# Nanobody edits against a Reichenbachiella sulfotransferase domain

This site posed a mixed chemical problem: a binder had to cover exposed hydrophobic side chains on a helix and strand while accommodating the charged, mostly acidic residues around them. The target was the sulfotransferase domain-containing protein of Reichenbachiella sp. 5M10.

Target sequence: MKKTRKHKKKTFVIGLNKTGTTTIEHALNEFGFVLGDQVIAQRLTDQLLKSKTILRLYCLTGEAFQDVPFSLPDFYKTLDSLYPDSKFILSIRDNPDQWFKSLVSFHSKLWGNGHTPSYHQLKELNWIRRGYALRILQKSYGEKLYDSTTYKEVYERHIEEVTNHFKNAPEKLLIINVSERDSYKQLCDFLGEVPLRETFKWKNKTSNTTAWQKHR

Starting nanobody: QVQLVESGGGLVQAGGSLRLSCAASGADLISYLVTWFRQAPGKEREFVAAVYMFNGRTTYLPSVKGRFTISRDNAKNTVYLQMSSLKPEDTAVYYCGGKRIVSGADESAYSYWGQGTQVTVSS

Co-folded model of the target and the binder:
């Protein structure tokens, strides 16, 4: 079997942070995709955004990519232009409120000592580099940190713009909510992979699906 | 503003077939879930079938699965419900509703509704 042909095809996970990208990453790893080094990608964020040459060199090191910069709004356009034969996975949550609450909860634990992180905490935070988290939040969502209206507008706009971008090539895009019952099967079908189980391995659940929005 | 218009209802004998249409105007529904509901007199509105306009993925009420087929035509901005093997209990007003895929799961998330089309199945 010619595995080298699969190495020429890229898979980009382009959902915003806290949309289940880790669940998707674990599944890609189980299918044997060579994952891009996320720490290196984050350290090179500015160079990857600015230089198509550096982006191509980085992407030679893997088959599947997620997190920053691949999760930033608008970057999927550059990726699609450079890698027109690639597949794109747009992960989503149940609704913008759920997504926003998940984002704030996660960042509060990581960076805010149990509270919504302040500008000062983010500016002084030395993760990846000093002020990197602040810079990425402002690049993604604007200067009003953790503003519910602004963040949810960016989330909604990203989903609608990605959907519109791929509307004439629907086979290139999977829109997936990992908490839906059939989502693992959707991912396997999209990637052409044989399912290893019925659902995502680390997903237990029973979840917050409404009575008439069931996975099956 | 999106407007949804249902058509194709009518009177049909049990065992017969009908094809309902839900035509959208005013905006492209590519990022929407479009759903058929039905409501019989004196009963609550009931989910029948849904289709994601982007990729054609479908879901069905179990009692209609195998008899009804939902489909879409993005070029015409239209959703169809092909109903076969119709039974008297399928008699209802059929409505289509449109929901942005970002908006959440419940009925209150549907932003657009048609006025409905009557389906009557005689025994």
């Amino acid at each position: 079997m010619k595995k080298t042909r699969k190495h020429k095809k890229k898979t980009f996970v382009i959902g915003l942070n806290k949309t289940g990208t880790t669940t998707i990453e674990h599944a890609l790893n189980e299918f044997g995709f060579v994952l891009g080094d996320q720490v290196i990608a984050q350290r090179l964020t500015d160079q990857l955004l600015k230089s198509k040459t550096i982006l191509r060199l980085y992407c030679l090191t893997g088959e599947a990519f997620q997190d920053v910069p691949f999760s930033l709004p608008d970057f999927y356009k550059t990726l699609d232009s450079l890698y027109p034969d690639s597949k794109f996975i747009l992960s989503i949550r149940d609704n913008p409120d759920q997504w926003f609450k998940s984002l704030v909860s996660f960042h509060s634990k990581l960076w805010g000592n149990g509270h919504t992180p302040s500008y000062h905490q983010l500016k002084e935070l030395n993760w990846i580099r000093r002020g990197y988290a602040l810079r990425i939040l402002q690049k993604s969502y604007g200067e009003k940190l953790y503003d519910s209206t602004t963040y949810k507008e960016v989330y909604e706009r990203h989903i609608e713009e990605v959907t519109n971008h791929f509307k004439n090539a629907p086979e290139k895009l999977l829109i997936i909510n990992v908490s839906e019952r059939d989502s693992y099967k959707q991912l396997c079908d999209f990637l052409g992979e044989v399912p290893l189980r019925e659902t995502f391995k680390w997903k237990n659940k029973t979840s917050n699906t409404t009575a008439w929005q069931k996975h099956r | 503003q999106v407007q949804l218009v249902e058509s194709g209802g009518g009177l049909v004998q049990a065992g017969g077939s009908l094809r309902l249409s839900c035509a959208a105007s005013g905006a492209d529904l590519i990022s929407y879930l479009v759903t058929w509901f039905r409501q019989a007199p004196g009963k609550e509105r009931e989910f029948v079938a849904a289709v994601y306009m982007f990729n054609g993925r479908t879901t069905y009420l179990p009692s209609v699965k195998g008899r009804f087929t939902i489909s879409r035509d993005n070029a015409k901005n239209t959703v169809y419900l092909q109903m076969s093997s119709l039974k008297p209990e399928d008699t209802a007003v059929y409505y289509c509703g449109g929901k942005r895929i970002v908006s959440g799961a419940d009925e209150s998330a549907y932003s657009y509704w048609g006025q409905g089309t009557q389906v009557t199945v005689s025994s």

All structures and binding outcomes here were computed, not measured. Numbering is sequential along each chain and follows no antibody scheme.

Initially, binder F54 lay against a largely hydrophobic patch, while binder D28, R57 and R100 formed salt bridges. Each variant was built on, and compared with, the working design, meaning the best nanobody so far.

## I to L at position 30, A to L at 105, Y to Q at 110

The model's call on these edits: far worse binding. The original residues had touched target T163 and K167 (position 30), Q213 (105) and W212 (110). No reliable pose emerged to show which edit mattered.

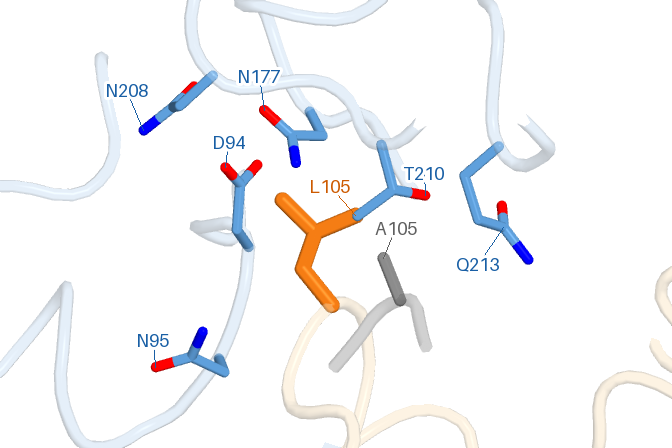
A to L at position 105 is overlaid on the earlier pose near target D94 and Q213, with the old side chain gray, the new orange and the target blue. In every panel, a dashed line is a polar contact in that particular model; some don't hold up in repeat predictions, and the text doesn't count them.

## Y to N at position 52, R to G at 57, R to K at 100

By the model's reckoning, this variant bound far more weakly, and its placement was uncertain. Binder Y52 had only grazed target E180, but R57 had paired with target E180 and D182, and R100 with target E156 and E160. Disrupting those salt bridges may have contributed.

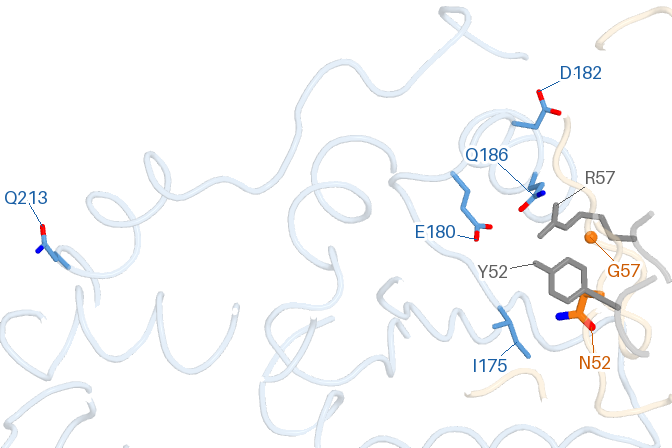
R to G at position 57 and Y to N at 52 appear with target E180 and D182.

## F to I at position 54

Introduced alone, isoleucine severely compromised predicted affinity, leaving no dependable pose. The phenyl ring had covered target T163, F166, P170, L173 and I175, a patch probably too broad for a smaller, branched side chain.

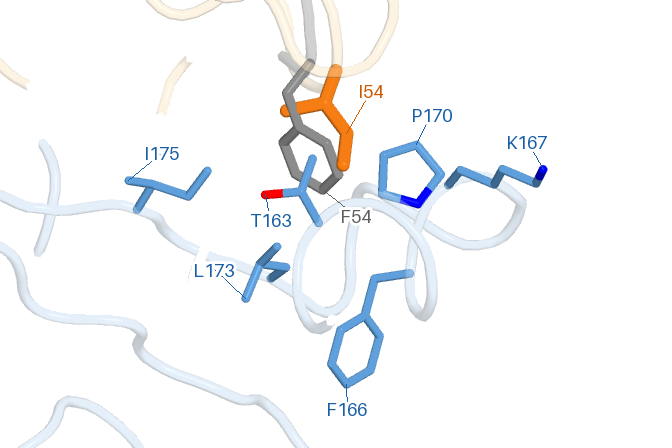
F to I at position 54 appears with target F166, L173 and I175.

## S to A at position 103

Introducing alanine left predicted affinity about unchanged. Serine had skimmed target N95, and alanine skimmed D94 and N95, suggesting that the hydroxyl contributed little. Serine stayed.

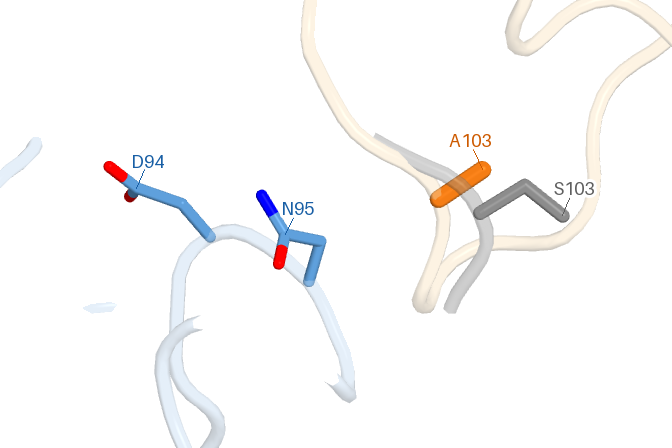
S to A at position 103 appears with target D94 and N95.

## R to L at position 57

Leucine was predicted to be highly detrimental to binding, and the complex was unresolved. It could not replace arginine's salt bridges to target E180 and D182, so lost charge or reach was the likely cause.

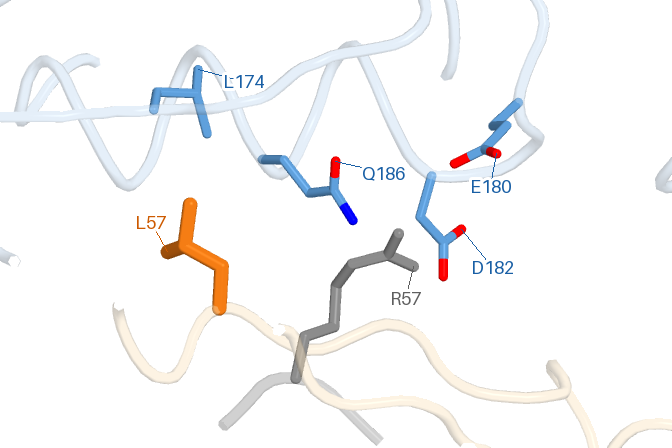
R to L at position 57 appears with target E180, D182 and Q186.

## A to K at position 105

Given lysine, the model expected greatly improved binding, and this became the working design. Alanine had rested against target Q213. Lysine instead lay against target D94, forming a salt bridge and a backbone-to-backbone hydrogen bond that plausibly anchored CDR3. Elsewhere, binder F54 reached target K167 and binder V102 reached target E160, while binder I101 left target I175.

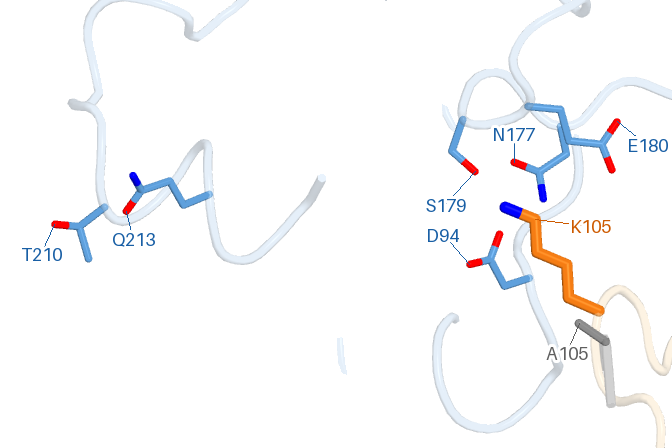
A to K at position 105 appears with target D94 and Q213.

## S to T at position 31

The call on threonine: worse predicted binding. Serine had brushed target E160 and T163, whereas threonine settled against T163. Binder V102 lost its contact with target E160, perhaps outweighing that gain.

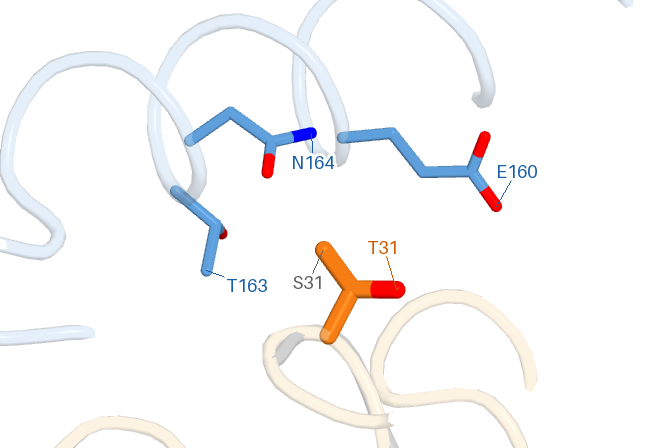
S to T at position 31 appears with target E160 and T163.

## I to V at position 30, F to Y at 54

The model rated this variant a stronger binder, and both edits were kept. Valine retained target K167 and added T163. Tyrosine gave up target F166, K167 and P170, held T163, L173 and I175, and hydrogen-bonded to the I175 backbone. Binder S31 and I101 also gained packing against target T163 and I175, respectively. A ring able to satisfy a strand's polar backbone may have helped, although neither edit was isolated.

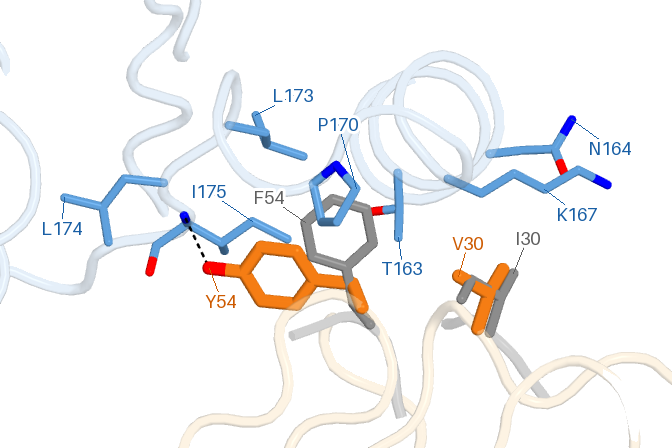
F to Y at position 54 and I to V at 30 appear with target T163, K167 and I175.

## K to T at position 105

Placed in the binder, threonine roughly conserved predicted affinity and was not adopted. It lost lysine's salt bridge to target D94 and hydrogen bond to S179, but kept the packing and backbone bond with D94. Those shared contacts seemed to matter more than charge.

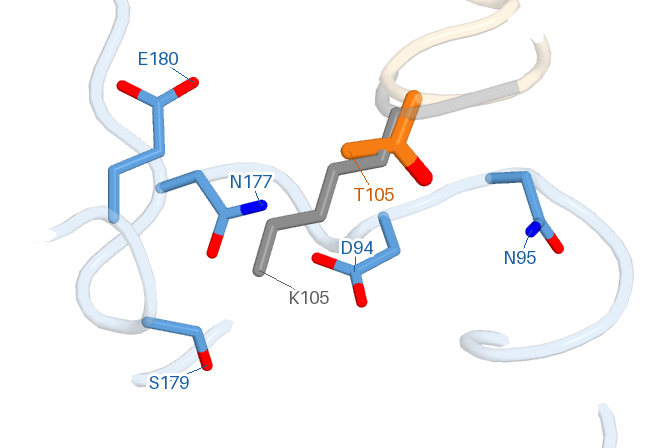
K to T at position 105 appears with target D94 and S179.

## S to A at position 103, on the updated design

Introducing alanine again made no appreciable difference to computed affinity. Either residue only grazed target D94 and N95, and serine remained.

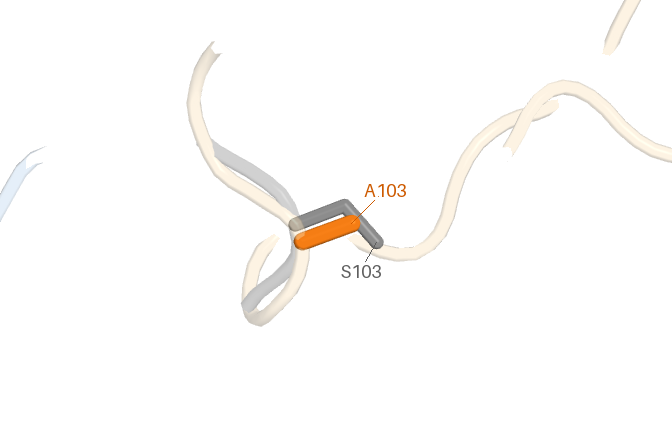
S to A at position 103 appears with no target residue near enough to draw.

## S to T at position 31, V to A at 102, K to R at 105

These edits were predicted to benefit binding, and all were carried forward. Threonine added target E160 to the existing T163 contact, and alanine preserved valine's contacts with target E156 and I159. Arginine kept the interactions with target D94, lay against E180 and hydrogen-bonded to the S179 backbone. Its broad guanidinium group may have suited these acidic loops, but credit could not be assigned, and threonine alone had earlier been unfavorable.

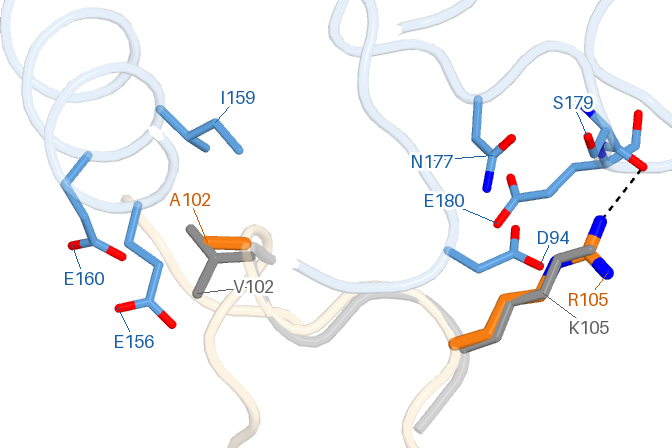
K to R at position 105 and V to A at 102 appear with target D94, I159 and E180.

## Y to I at position 54, G to S at 104

With these edits, the model expected sharply diminished binding. Isoleucine touched target T163, K167 and P170 but lost tyrosine's hold on L173 and I175, a plausible cause. Position 104 remained peripheral. The bonds from binder D28 to target K167 and binder R105 to target S179 also disappeared.

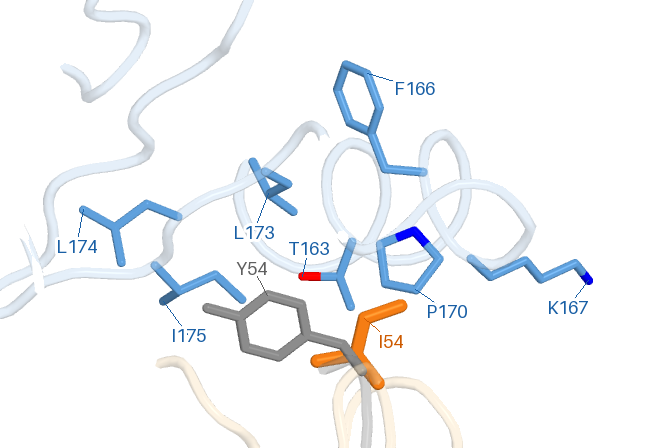
Y to I at position 54 appears with target T163, P170 and I175.

## Y to V at position 54, R to N at 57, S to L at 103

The predicted verdict: far worse binding. Valine touched target T163 and K167 but missed the strand, asparagine lost arginine's hydrogen bond to target Q186, and leucine gained target P96. The pose shifted, and new contacts from binder Y52 and N55 apparently could not compensate.

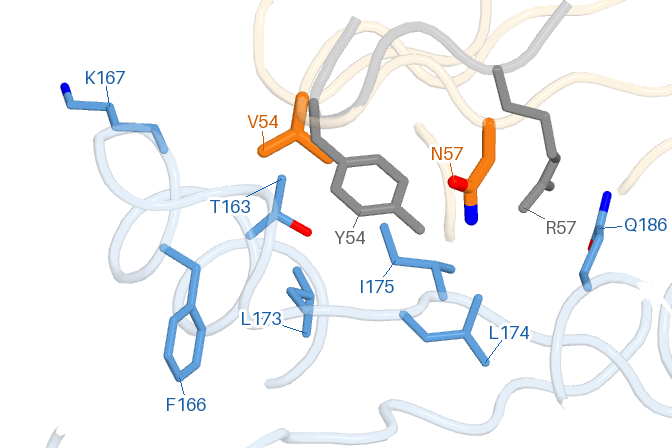
Y to V at position 54 and R to N at 57 appear with target T163, I175 and Q186.

## Y to I at position 54, T to A at 58

As modelled, this variant was a much weaker binder. Isoleucine again lost target L173 and I175, while position 58 hardly engaged before or after. Binder D28 lost its salt bridge and R105 its hydrogen bonds to the target backbone, suggesting a disturbance across the interface.

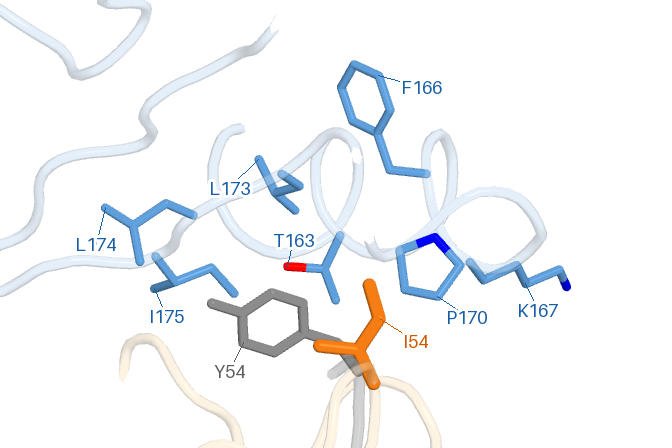
Y to I at position 54 appears with target F166, L173 and I175.

## D to N at position 28, Y to H at 54, R to F at 57

Introduced together, these edits badly compromised predicted affinity and yielded no credible pose. They removed the charge facing target K167, shrank the ring against target I175 and eliminated the donor to target Q186. Any of these could have contributed.

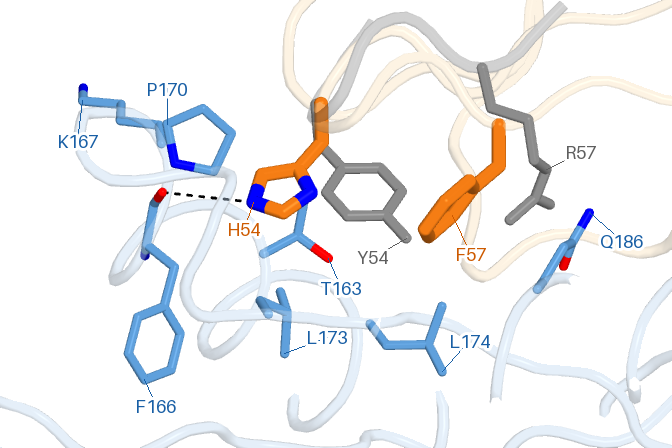
Y to H at position 54 and R to F at 57 appear with target L173 and Q186.

## R to K at position 57, I to T at 101, D to Y at 106

Making these edits greatly decreased predicted affinity. Arginine had bonded to target Q186, isoleucine had covered target I175, and aspartate had grazed target D94. Without a trustworthy pose, the cause remained open.

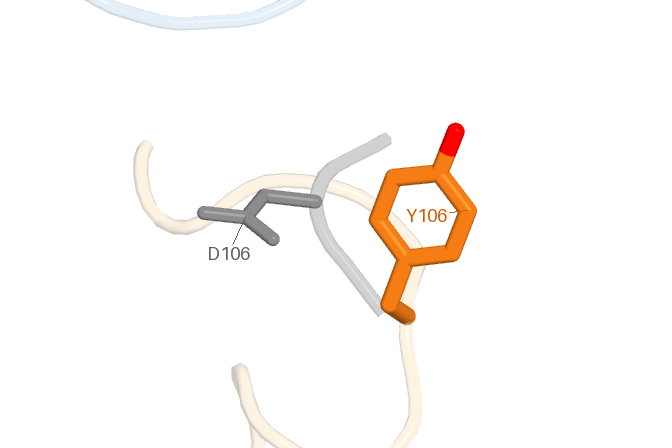
D to Y at position 106 is overlaid on the earlier pose, with no target residue near enough to draw.

## Y to F at position 54, A to T at 102, D to K at 106

This combination was predicted to harm binding severely. Phenylalanine packed more widely but lacked the bond to target I175, threonine lost target E156, and lysine made no lasting contact. Binder R105 also lost its packing against target D94 and its hydrogen bonds to D94 and S179. Because earlier working designs had tolerated phenylalanine, a disturbed CDR3 may have shared responsibility.

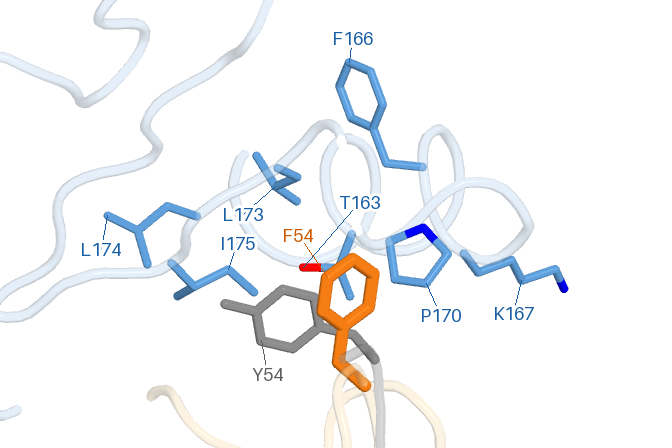
Y to F at position 54 appears with target F166, P170 and I175.

## D to N at position 28, Y to K at 54, A to I at 102

Given these edits, the model expected much poorer binding and found no convincing pose. Possible causes were losing the salt bridge to target K167, placing a charge against target L173 and I175, and crowding target E156 and I159.

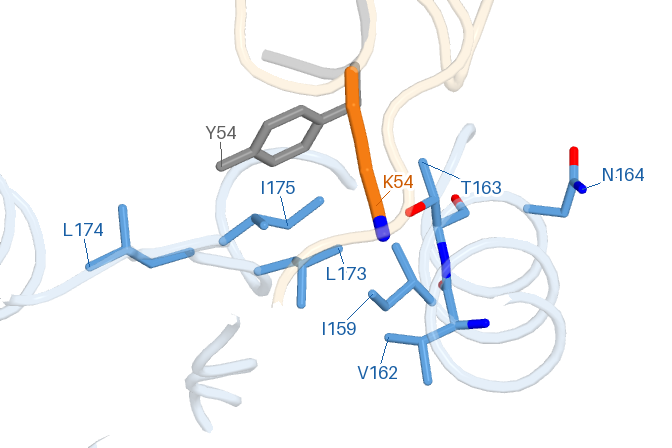
Y to K at position 54 is overlaid on the earlier pose near target L173 and I175.

## The resulting design

The best design, predicted to bind far better than the start and with a confidently modelled interface, combined I to V at position 30, S to T at 31, F to Y at 54, V to A at 102 and A to R at 105.

Final sequence: QVQLVESGGGLVQAGGSLRLSCAASGADLVTYLVTWFRQAPGKEREFVAAVYMYNGRTTYLPSVKGRFTISRDNAKNTVYLQMSSLKPEDTAVYYCGGKRIASGRDESAYSYWGQGTQVTVSS

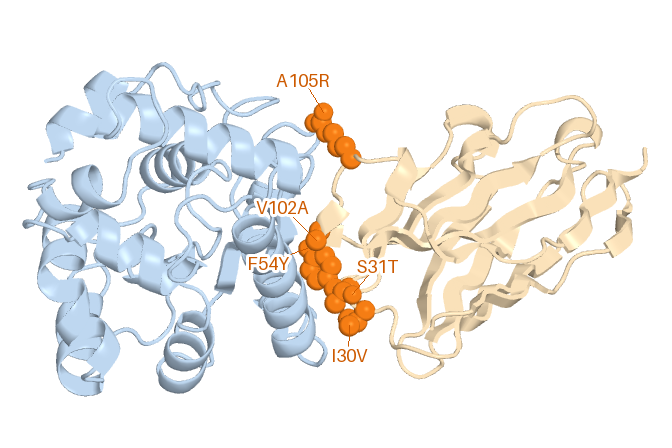
The whole complex shows the target in pale blue, the binder in pale orange and the changed side chains as orange spheres.

## What the predictions favored

Against target T163, L173 and I175, the predictions favored a large aromatic at binder position 54, with tyrosine also bonding to the strand backbone. They favored arginine at 57, which ended beside target Q186, although only leucine was tested there alone. At 105 they favored a residue that packed against target D94 and supported a backbone bond to it, as lysine, threonine and arginine all did.

Binder D28 and R100 complemented target K167 and E160, while binder V30, T31, I101 and A102 supplied packing, though their individual contributions were not established. Position 103 accepted serine or alanine.

The choices to avoid were branched aliphatic residues at 54 and leucine at 57. Combined edits also cast doubt on histidine or lysine at 54, other replacements for R57, and changes that loosened the hold of CDR3 on target D94.